Target, a bacterial phosphoribosyltransferase: MTEIFQHGDFISHAGLPLKWKLECDAITDDGWKCLAKMIMDYQTKPFYEAVGIPRGGLKLAEALNEYASGDPSDFTLICDDVFTTGTSMKEYIEENYPNWLMGMGYRWVVFARQPSTQYPYFTRALFTMPKLPEVRYD

Starting minibinder: MISLEEFIEIFLSVTSNEEVKELAEEKMEEVLEKKFKSDDLDEEEKDEIMVKAMNEGFLVVLNYYKNQ

This is the structural model for those sequences.
């Protein structure tokens, strides 16, 4: 089984060298169901529907939708697998929910590579990733 | 540089379920302690051990919720 965290010499999407990478494709369907259960420990308010940011968020959203209320008065839950800069989350919301007030929607990721919960991101994470060779956040 | 305790604390920092957090912390500490008993480790070896600890802690969490 391929491990989720892999040590080695890798290249980031930005072309920068990395000593380890996060391989969310190694997470099984049962793994996504477990992660959804974990999110539900913290998501105490009902959500109308879970929507995943393509493509990394889609399996998590599918698992979370077993818990969706279906009530249109509840907020939508937006999810992804990894939070890096927050750009994907910000742009997705701006494009698909342009009338949302700042901080509207429940926002979840599994892994955050930097702090994600404060303004302007408002995104909760199950795990925070220390930067192993450096203790810095961009 | 962060300590081993700080590394574990950061990784699990948003986990508020004390039962699963304790199980994951115990496993991560076990992995890290075994590796630091051998010899002085260079930075590459420390990184490898920390990556292994993250995998083991993550699997403990998944297994906890699989049994819920």
């Amino acid at each position: 089984m391929t491990e989720i965290f892999q040590h080695g010499d890798f290249i980031s999407h930005a072309g920068l060298p990395l000593k380890w990478k996060l391989e969310c494709d190694a997470i099984t369907d049962d793994g996504w169901k477990c992660l959804a259960k974990m999110i539900m420990d913290y998501q105490t308010k009902p959500f109308y529907e879970a929507v995943g940011i393509p493509r990394g968020g889609l399996k998590l959203a599918e698992a979370l939708n077993e818990y969706a209320s279906g009530d249109p008065s509840d907020f939508t839950l937006i999810c992804d697998d990894v939070f890096t800069t927050g750009t994907s989350m910000k742009e997705y919301i701006e494009e698909n929910y342009p009338n949302w007030l700042m901080g509207m929607g429940y926002r979840w990721v599994v892994f955050a590579r930097q702090p994600s919960t404060q303004y302007p991101y408002f995104t909760r994470a199950l795990f925070t990733m220390p930067k192993l060779p450096e203790v810095r956040y961009d | 540089m962060i300590s081993l305790e700080e590394f574990i604390e950061i990784f699990l920092s948003v986990t508020s379920n004390e039962e699963v957090k304790e199980l994951a912390e115990e496993k991560m500490e076990e992995v890290l302690e075994k590796k630091f008993k051998s010899d002085d480790l260079d930075e590459e070896e420390k990184d490898e051990i920390m990556v292994k600890a993250m995998n083991e802690g993550f699997l403990v969490v998944l297994n906890y919720y699989k049994n819920q």

The target's site combines strand residues Phe5, His7 and Trp20, a helix running through Leu35, Met38 and Tyr42, and a loop including Phe127 to Pro133. The binder meets it with its first and third helices and a loop. Every structure and binding outcome here is a prediction, with no experiment behind it.

## Positions 15, 65 and 66

In which direction does T15L/Y65F/K66D push predicted binding? The binder's Thr15 touches target Met38, Tyr65 hydrogen-bonds to target Asp41, and Lys66 meets target Cys34.

Sharply downward. The variant finds no reliable placement on the target, so the loss cannot be traced to any one swap.

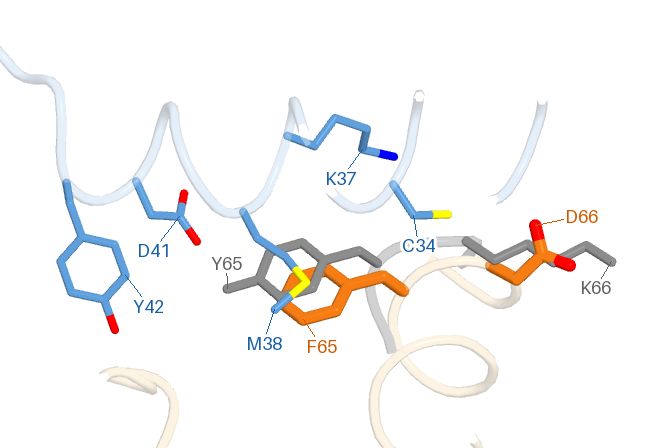
Y65F/K66D near target Cys34, Lys37, Met38 and Asp41, with old side chains gray, new ones orange and target residues blue. The close-ups each come from a single predicted structure, whose polar contacts are dashed; some don't hold up in repeat predictions, and the text doesn't count them.

## Positions 10, 47 and 54

True or false: I10T/D47T/M54S weakens predicted binding. Ile10 rests on target Thr128 and Pro130, Asp47 grazes target His7, and Met54 contacts target Phe5 and Met129.

False; it hardly shifts. Thr10 keeps both partners, Thr47 settles against His7, and the shorter Ser54 retains only Phe5. Small gains and losses may cancel.

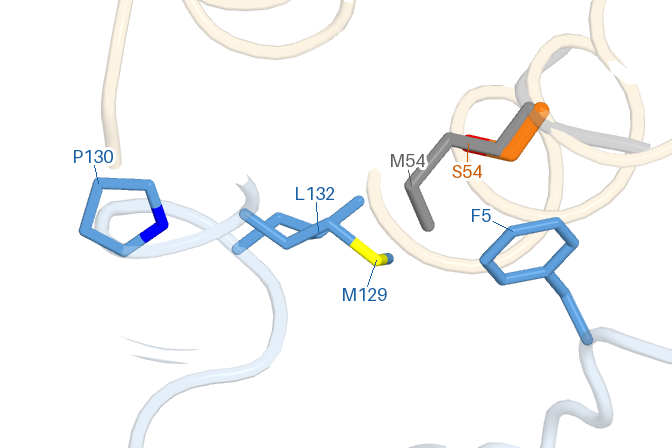
M54S beside target Phe5, Met129, Pro130 and Leu132.

## Position 16

Would S16V be expected to outcompete the current lead, still the starting design? Ser16 touches target Tyr42 and hydrogen-bonds to it through the backbone.

Plausibly not; they look evenly matched. Valine keeps both interactions, probably because a backbone bond needs no particular side chain.

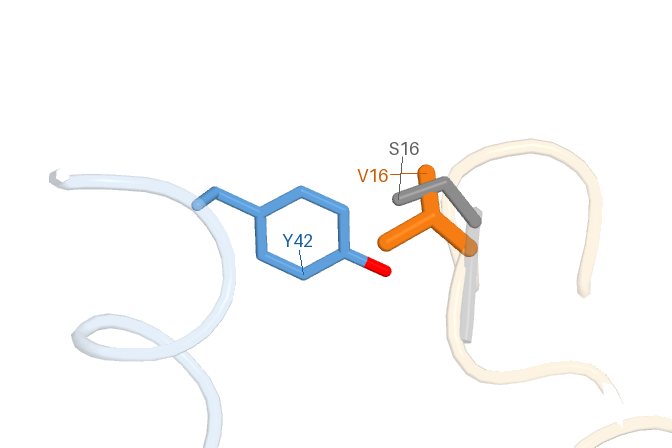
S16V beside target Tyr42.

## Position 55

Which way does N55E move predicted binding? Asn55, in the third helix, touches target Glu3 and hydrogen-bonds to the backbone of target Ile4 and Phe5.

Upward, and this variant becomes the current lead. Glu55 keeps those contacts, while binder Met54 gains target Trp20 and Pro130. A carboxylate suits backbone NH groups and may seat the helix better, though the contacts at 55 alone do not explain the gain.

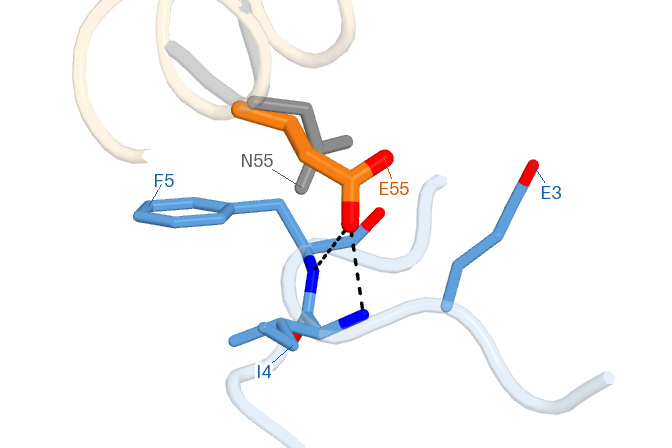
N55E beside target Glu3, Ile4 and Phe5.

## Positions 7, 43 and 48

True or false: F7K/E43K/E48Y weakens predicted binding. The binder's Phe7 covers target Pro130, Leu132 and Val135, Glu43 skims target Tyr137, and Glu48 meets target His7.

True. Lys7 keeps only Pro130, Lys43 has no lasting partner, and Tyr48 stays on His7. Replacing a ring with a charge on a nonpolar patch may be the cost, but no swap is isolated.

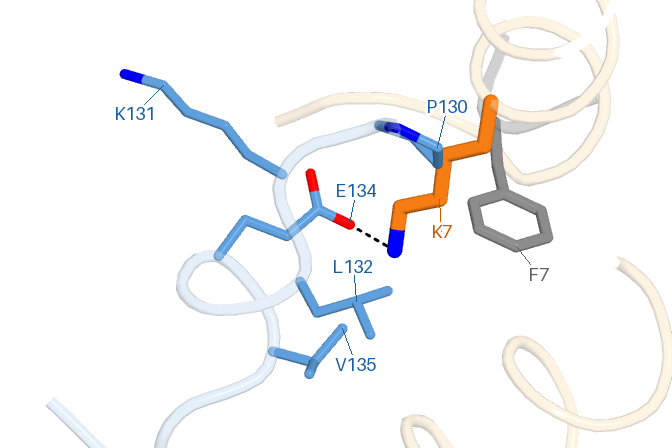
F7K beside target Pro130, Leu132 and Val135.

## Positions 14, 43 and 47

Would V14G/E43D/D47T be expected to outcompete the current lead? Val14 lies against target Ala125 and Leu126, Glu43 brushes target Tyr137, and Asp47 hydrogen-bonds to that tyrosine.

Yes, plausibly, and all three swaps carry forward. Gly14 only grazes the target, but Asp43 reaches Pro133, Thr47 meets His7, and binder Asn17 gains a hydrogen bond to target Asp41. Glycine may let the loop settle differently, although the credit belongs to the set.

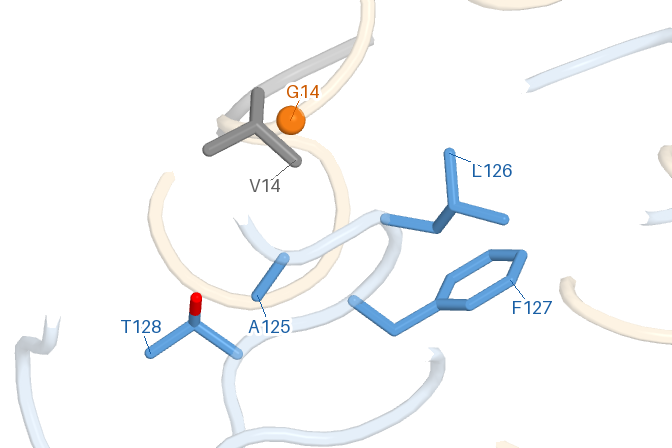
V14G beside target Ala125, Leu126, Phe127 and Thr128.

## Positions 7, 46 and 55

In which direction does F7I/K46V/E55L push predicted binding? Phe7 covers target Pro130, Leu132 and Val135, and Lys46 skims target Tyr137. Glu55 now touches target Phe5 and sits near the like-charged Glu3.

Downward. Val46 gains Pro133 and Leu55 keeps Phe5, but Ile7 hardly reaches Pro130. Losing the ring at 7 is again a suspect, as is putting a nonpolar side chain beside the target's backbone at 55.

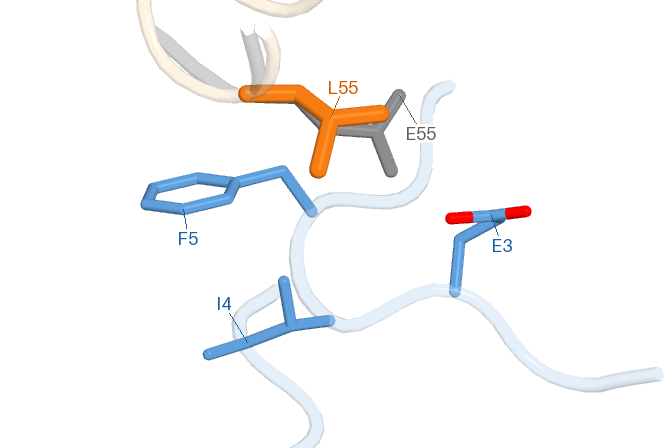
E55L beside target Glu3, Ile4 and Phe5.

## Positions 4, 13 and 58

True or false: L4R/S13D/F58Y weakens predicted binding. Leu4 contacts target Val135 and Tyr137, and Ser13 grazes target Thr128. Phe58 nestles among target Ile4, Phe5, Leu35, Phe111 and Phe127.

False; it stays about level. Arg4 keeps Tyr137, Asp13 makes no lasting contact, and Tyr58 retains all those neighbors except Leu35. Keeping an aromatic ring probably preserves the fit.

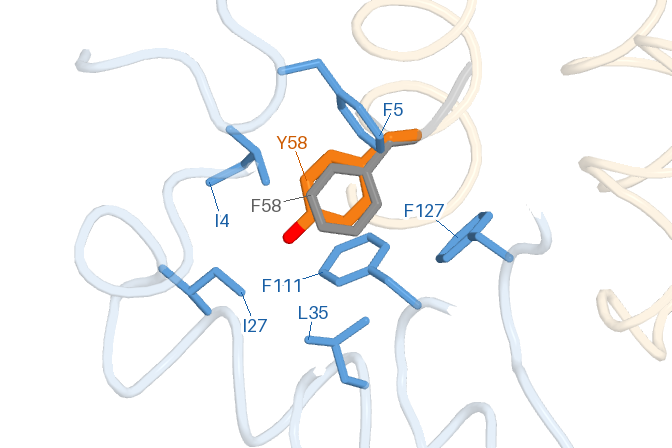
F58Y among target Ile4, Phe5, Leu35, Phe111 and Phe127.

## Positions 4, 10 and 15

Would L4N/I10E/T15S be expected to outcompete the current lead? Leu4 lies along target Val135 to Tyr137, Ile10 rests on target Thr128 and Pro130, and Thr15 hydrogen-bonds to target Tyr42.

Plausibly not; it looks like a tie. Asn4 lets go and Ser15 loses its bond, suggesting that neither contact is essential. Glu10 keeps isoleucine's partners, as threonine did, so this position seems to accept polar groups.

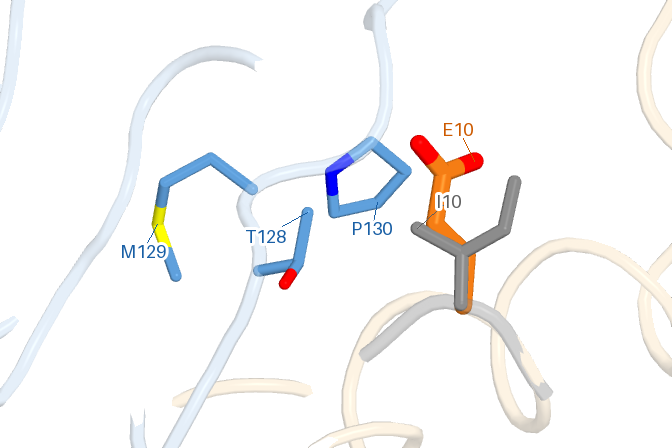
I10E beside target Thr128, Met129 and Pro130.

## Positions 4, 44 and 51

Where does L4Q/E44R/V51R take predicted binding? Leu4 touches target Val135 and Tyr137, Glu44 brushes target His7, and Val51 sits against target Phe5 and Trp20.

Nowhere; it stays put. Gln4 disengages and Arg44 still only brushes His7. Arg51 adds Gln6, His7 and a hydrogen bond to the Phe5 backbone. Those gains may be offset by placing a charge against aromatic rings, or by losses at the binder's N-terminus.

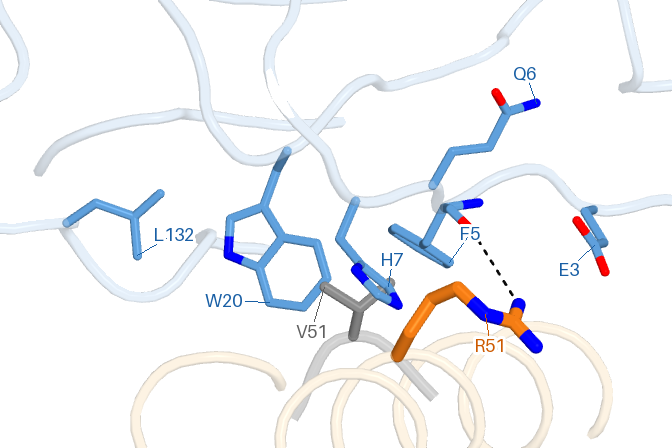
V51R beside target Phe5, Gln6, His7 and Trp20.

## Positions 4, 48 and 65

True or false: L4N/E48Y/Y65V weakens predicted binding. Leu4 meets target Val135 and Tyr137, and Glu48 meets target His7. Tyr65 spans target Cys34, Lys37 and Met38 and hydrogen-bonds to Asp41.

False; little changes. Asn4 detaches, Tyr48 stays on His7, and Val65 keeps Cys34 and Met38, while binder Ser16 picks up a bond to Asp41. Tyr65's hydroxyl thus seems dispensable here, making its loss a doubtful sole cause of the first variant's drop.

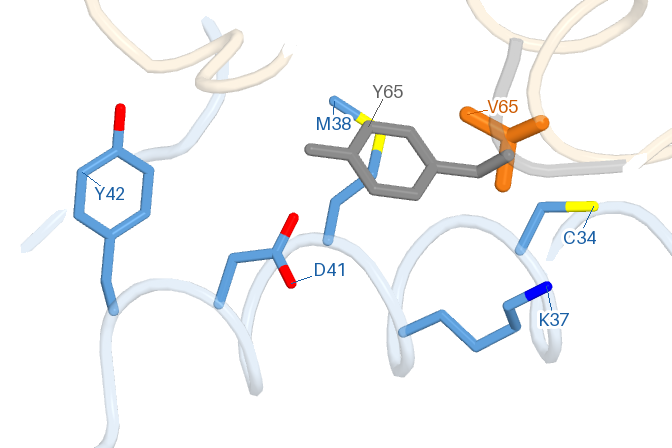
Y65V beside target Cys34, Lys37, Met38 and Asp41.

## Position 66

Would K66L be expected to outcompete the current lead? Lys66, near the binder's C-terminus, only grazes target Cys34 and Lys37.

Plausibly not; neither has the edge. Leucine sits more firmly against Cys34, but the contact is probably too peripheral to matter.

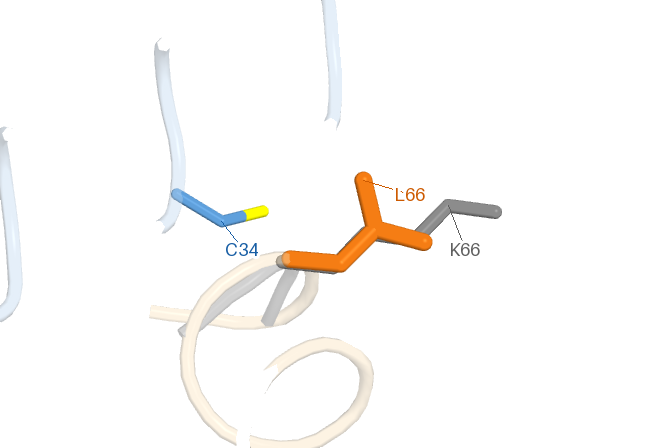
K66L beside target Cys34.

## Positions 48, 51 and 52

In which direction does E48K/V51L/K52E push predicted binding? Glu48 touches target His7, Val51 touches target Phe5 and Trp20, and Lys52 has no lasting partner.

Upward, making this variant the current lead. Lys48 stays on His7, Glu52 grazes target Thr2, and Leu51 extends to His7 and Leu132. Leucine may fill this largely nonpolar pocket better than valine, without arginine's charge, though the two charge reversals could also contribute.

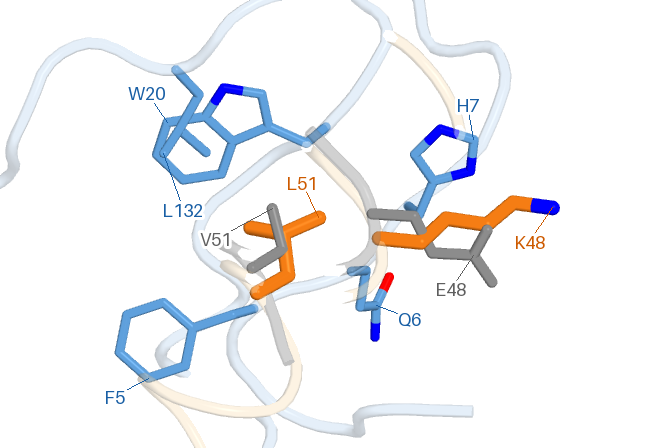
V51L/E48K beside target Phe5, His7, Trp20 and Leu132.

## Position 54

True or false: M54L weakens predicted binding. Met54 now contacts target Phe5, Met129, Pro130 and Leu132.

False; it is essentially unchanged. Leucine keeps Phe5 and Pro130 but gives up the others, suggesting that methionine's full reach is unnecessary.

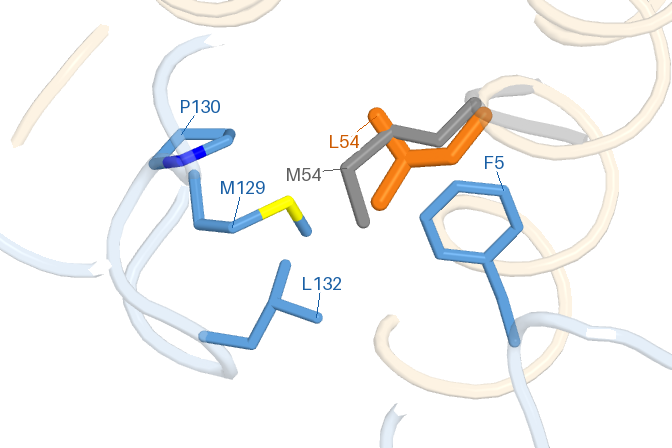
M54L beside target Phe5, Met129, Pro130 and Leu132.

## Positions 54, 63 and 66

Would M54S/N63D/K66H be expected to outcompete the current lead? Met54 lies between target Phe5 and the Met129 loop, Asn63 has no regular partner, and Lys66 touches target Cys34.

Plausibly not; they come out about even. Ser54 keeps Phe5 and Met129, Asp63 stays free, and His66 hydrogen-bonds to target Asp30. Position 54 again appears to tolerate a small side chain.

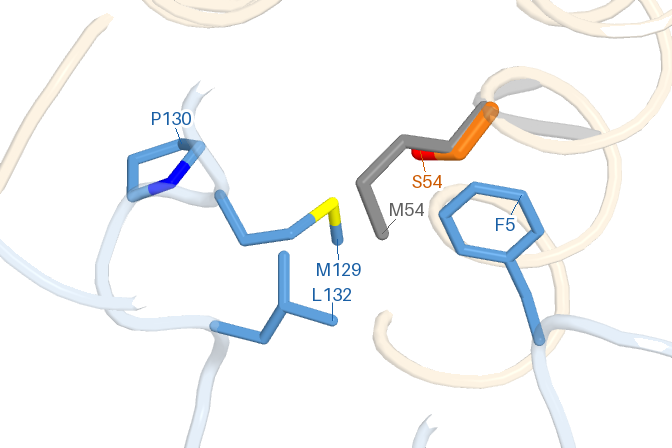
M54S beside target Phe5, Met129, Pro130 and Leu132.

## Positions 7, 54 and 55

Which way does F7Y/M54I/E55K move predicted binding? Phe7 touches target Pro130, and Met54 bridges target Phe5 and the Met129 loop. Glu55 hydrogen-bonds to the backbone of target Glu3, Ile4 and Phe5.

Downward. Tyr7 adds contacts, including a bond to the Pro130 backbone, and Ile54 keeps Phe5 and Met129. Lys55 forms a salt bridge with Glu3 but loses the backbone bonds, and binder Phe11 slips off target Phe5 and Pro130. Lysine's inability to accept hydrogen bonds is a plausible cause, though the swaps are not separated.

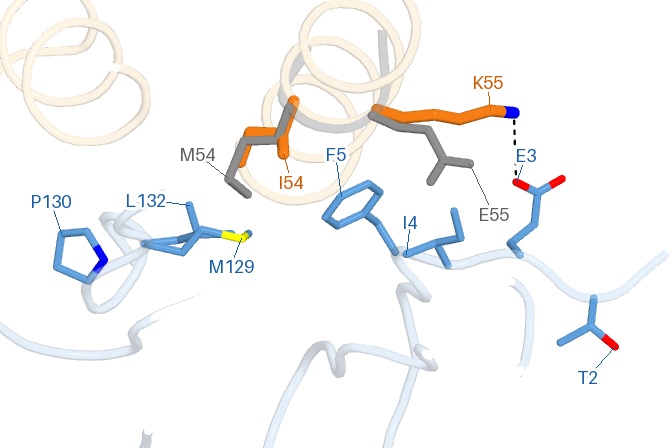
E55K/M54I beside target Glu3, Ile4, Phe5 and Met129.

## What the target wants

The best design carries V14G/E43D/D47T/E48K/V51L/K52E/N55E. Its interface is confidently modelled, and it is predicted to bind far better than the start.

Final sequence: MISLEEFIEIFLSGTSNEEVKELAEEKMEEVLEKKFKSDDLDDEEKTKIMLEAMEEGFLVVLNYYKNQ

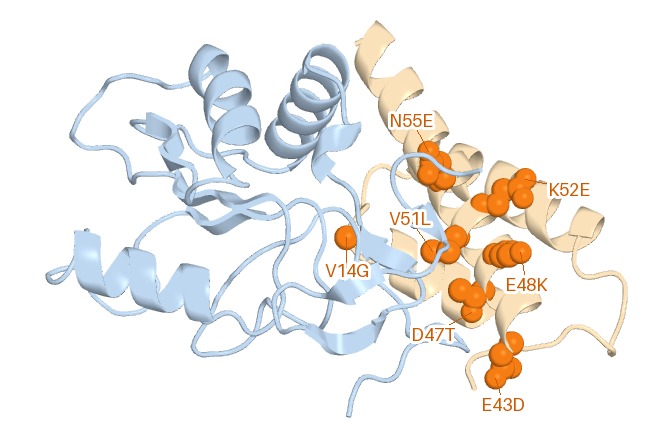
The final complex, with the target pale blue, the binder pale orange and side chains that differ from the start as orange spheres.

The predictions favor a nonpolar core around target Phe5 and Phe127, supplied by binder Phe11, Leu51 and an aromatic ring at 58. Leu12, Val61 and Leu62 extend it, although these and Phe11 were never varied. Beside that core, they favor glutamate at 55, which can accept hydrogen bonds from the target's backbone around Ile4. N55E is the only swap to improve predicted binding alone; Gly14, Asp43 and Thr47 help as one set, and Lys48, Leu51 and Glu52 as another.

Binder positions 4, 10, 16 and 54 look permissive, and extra nonpolar contact at 66 brings no computed gain. The predictions argue against T15L/Y65F/K66D together, and for caution in replacing Phe7 or putting leucine or lysine at 55, since every variant that does so fares worse, though always alongside other swaps.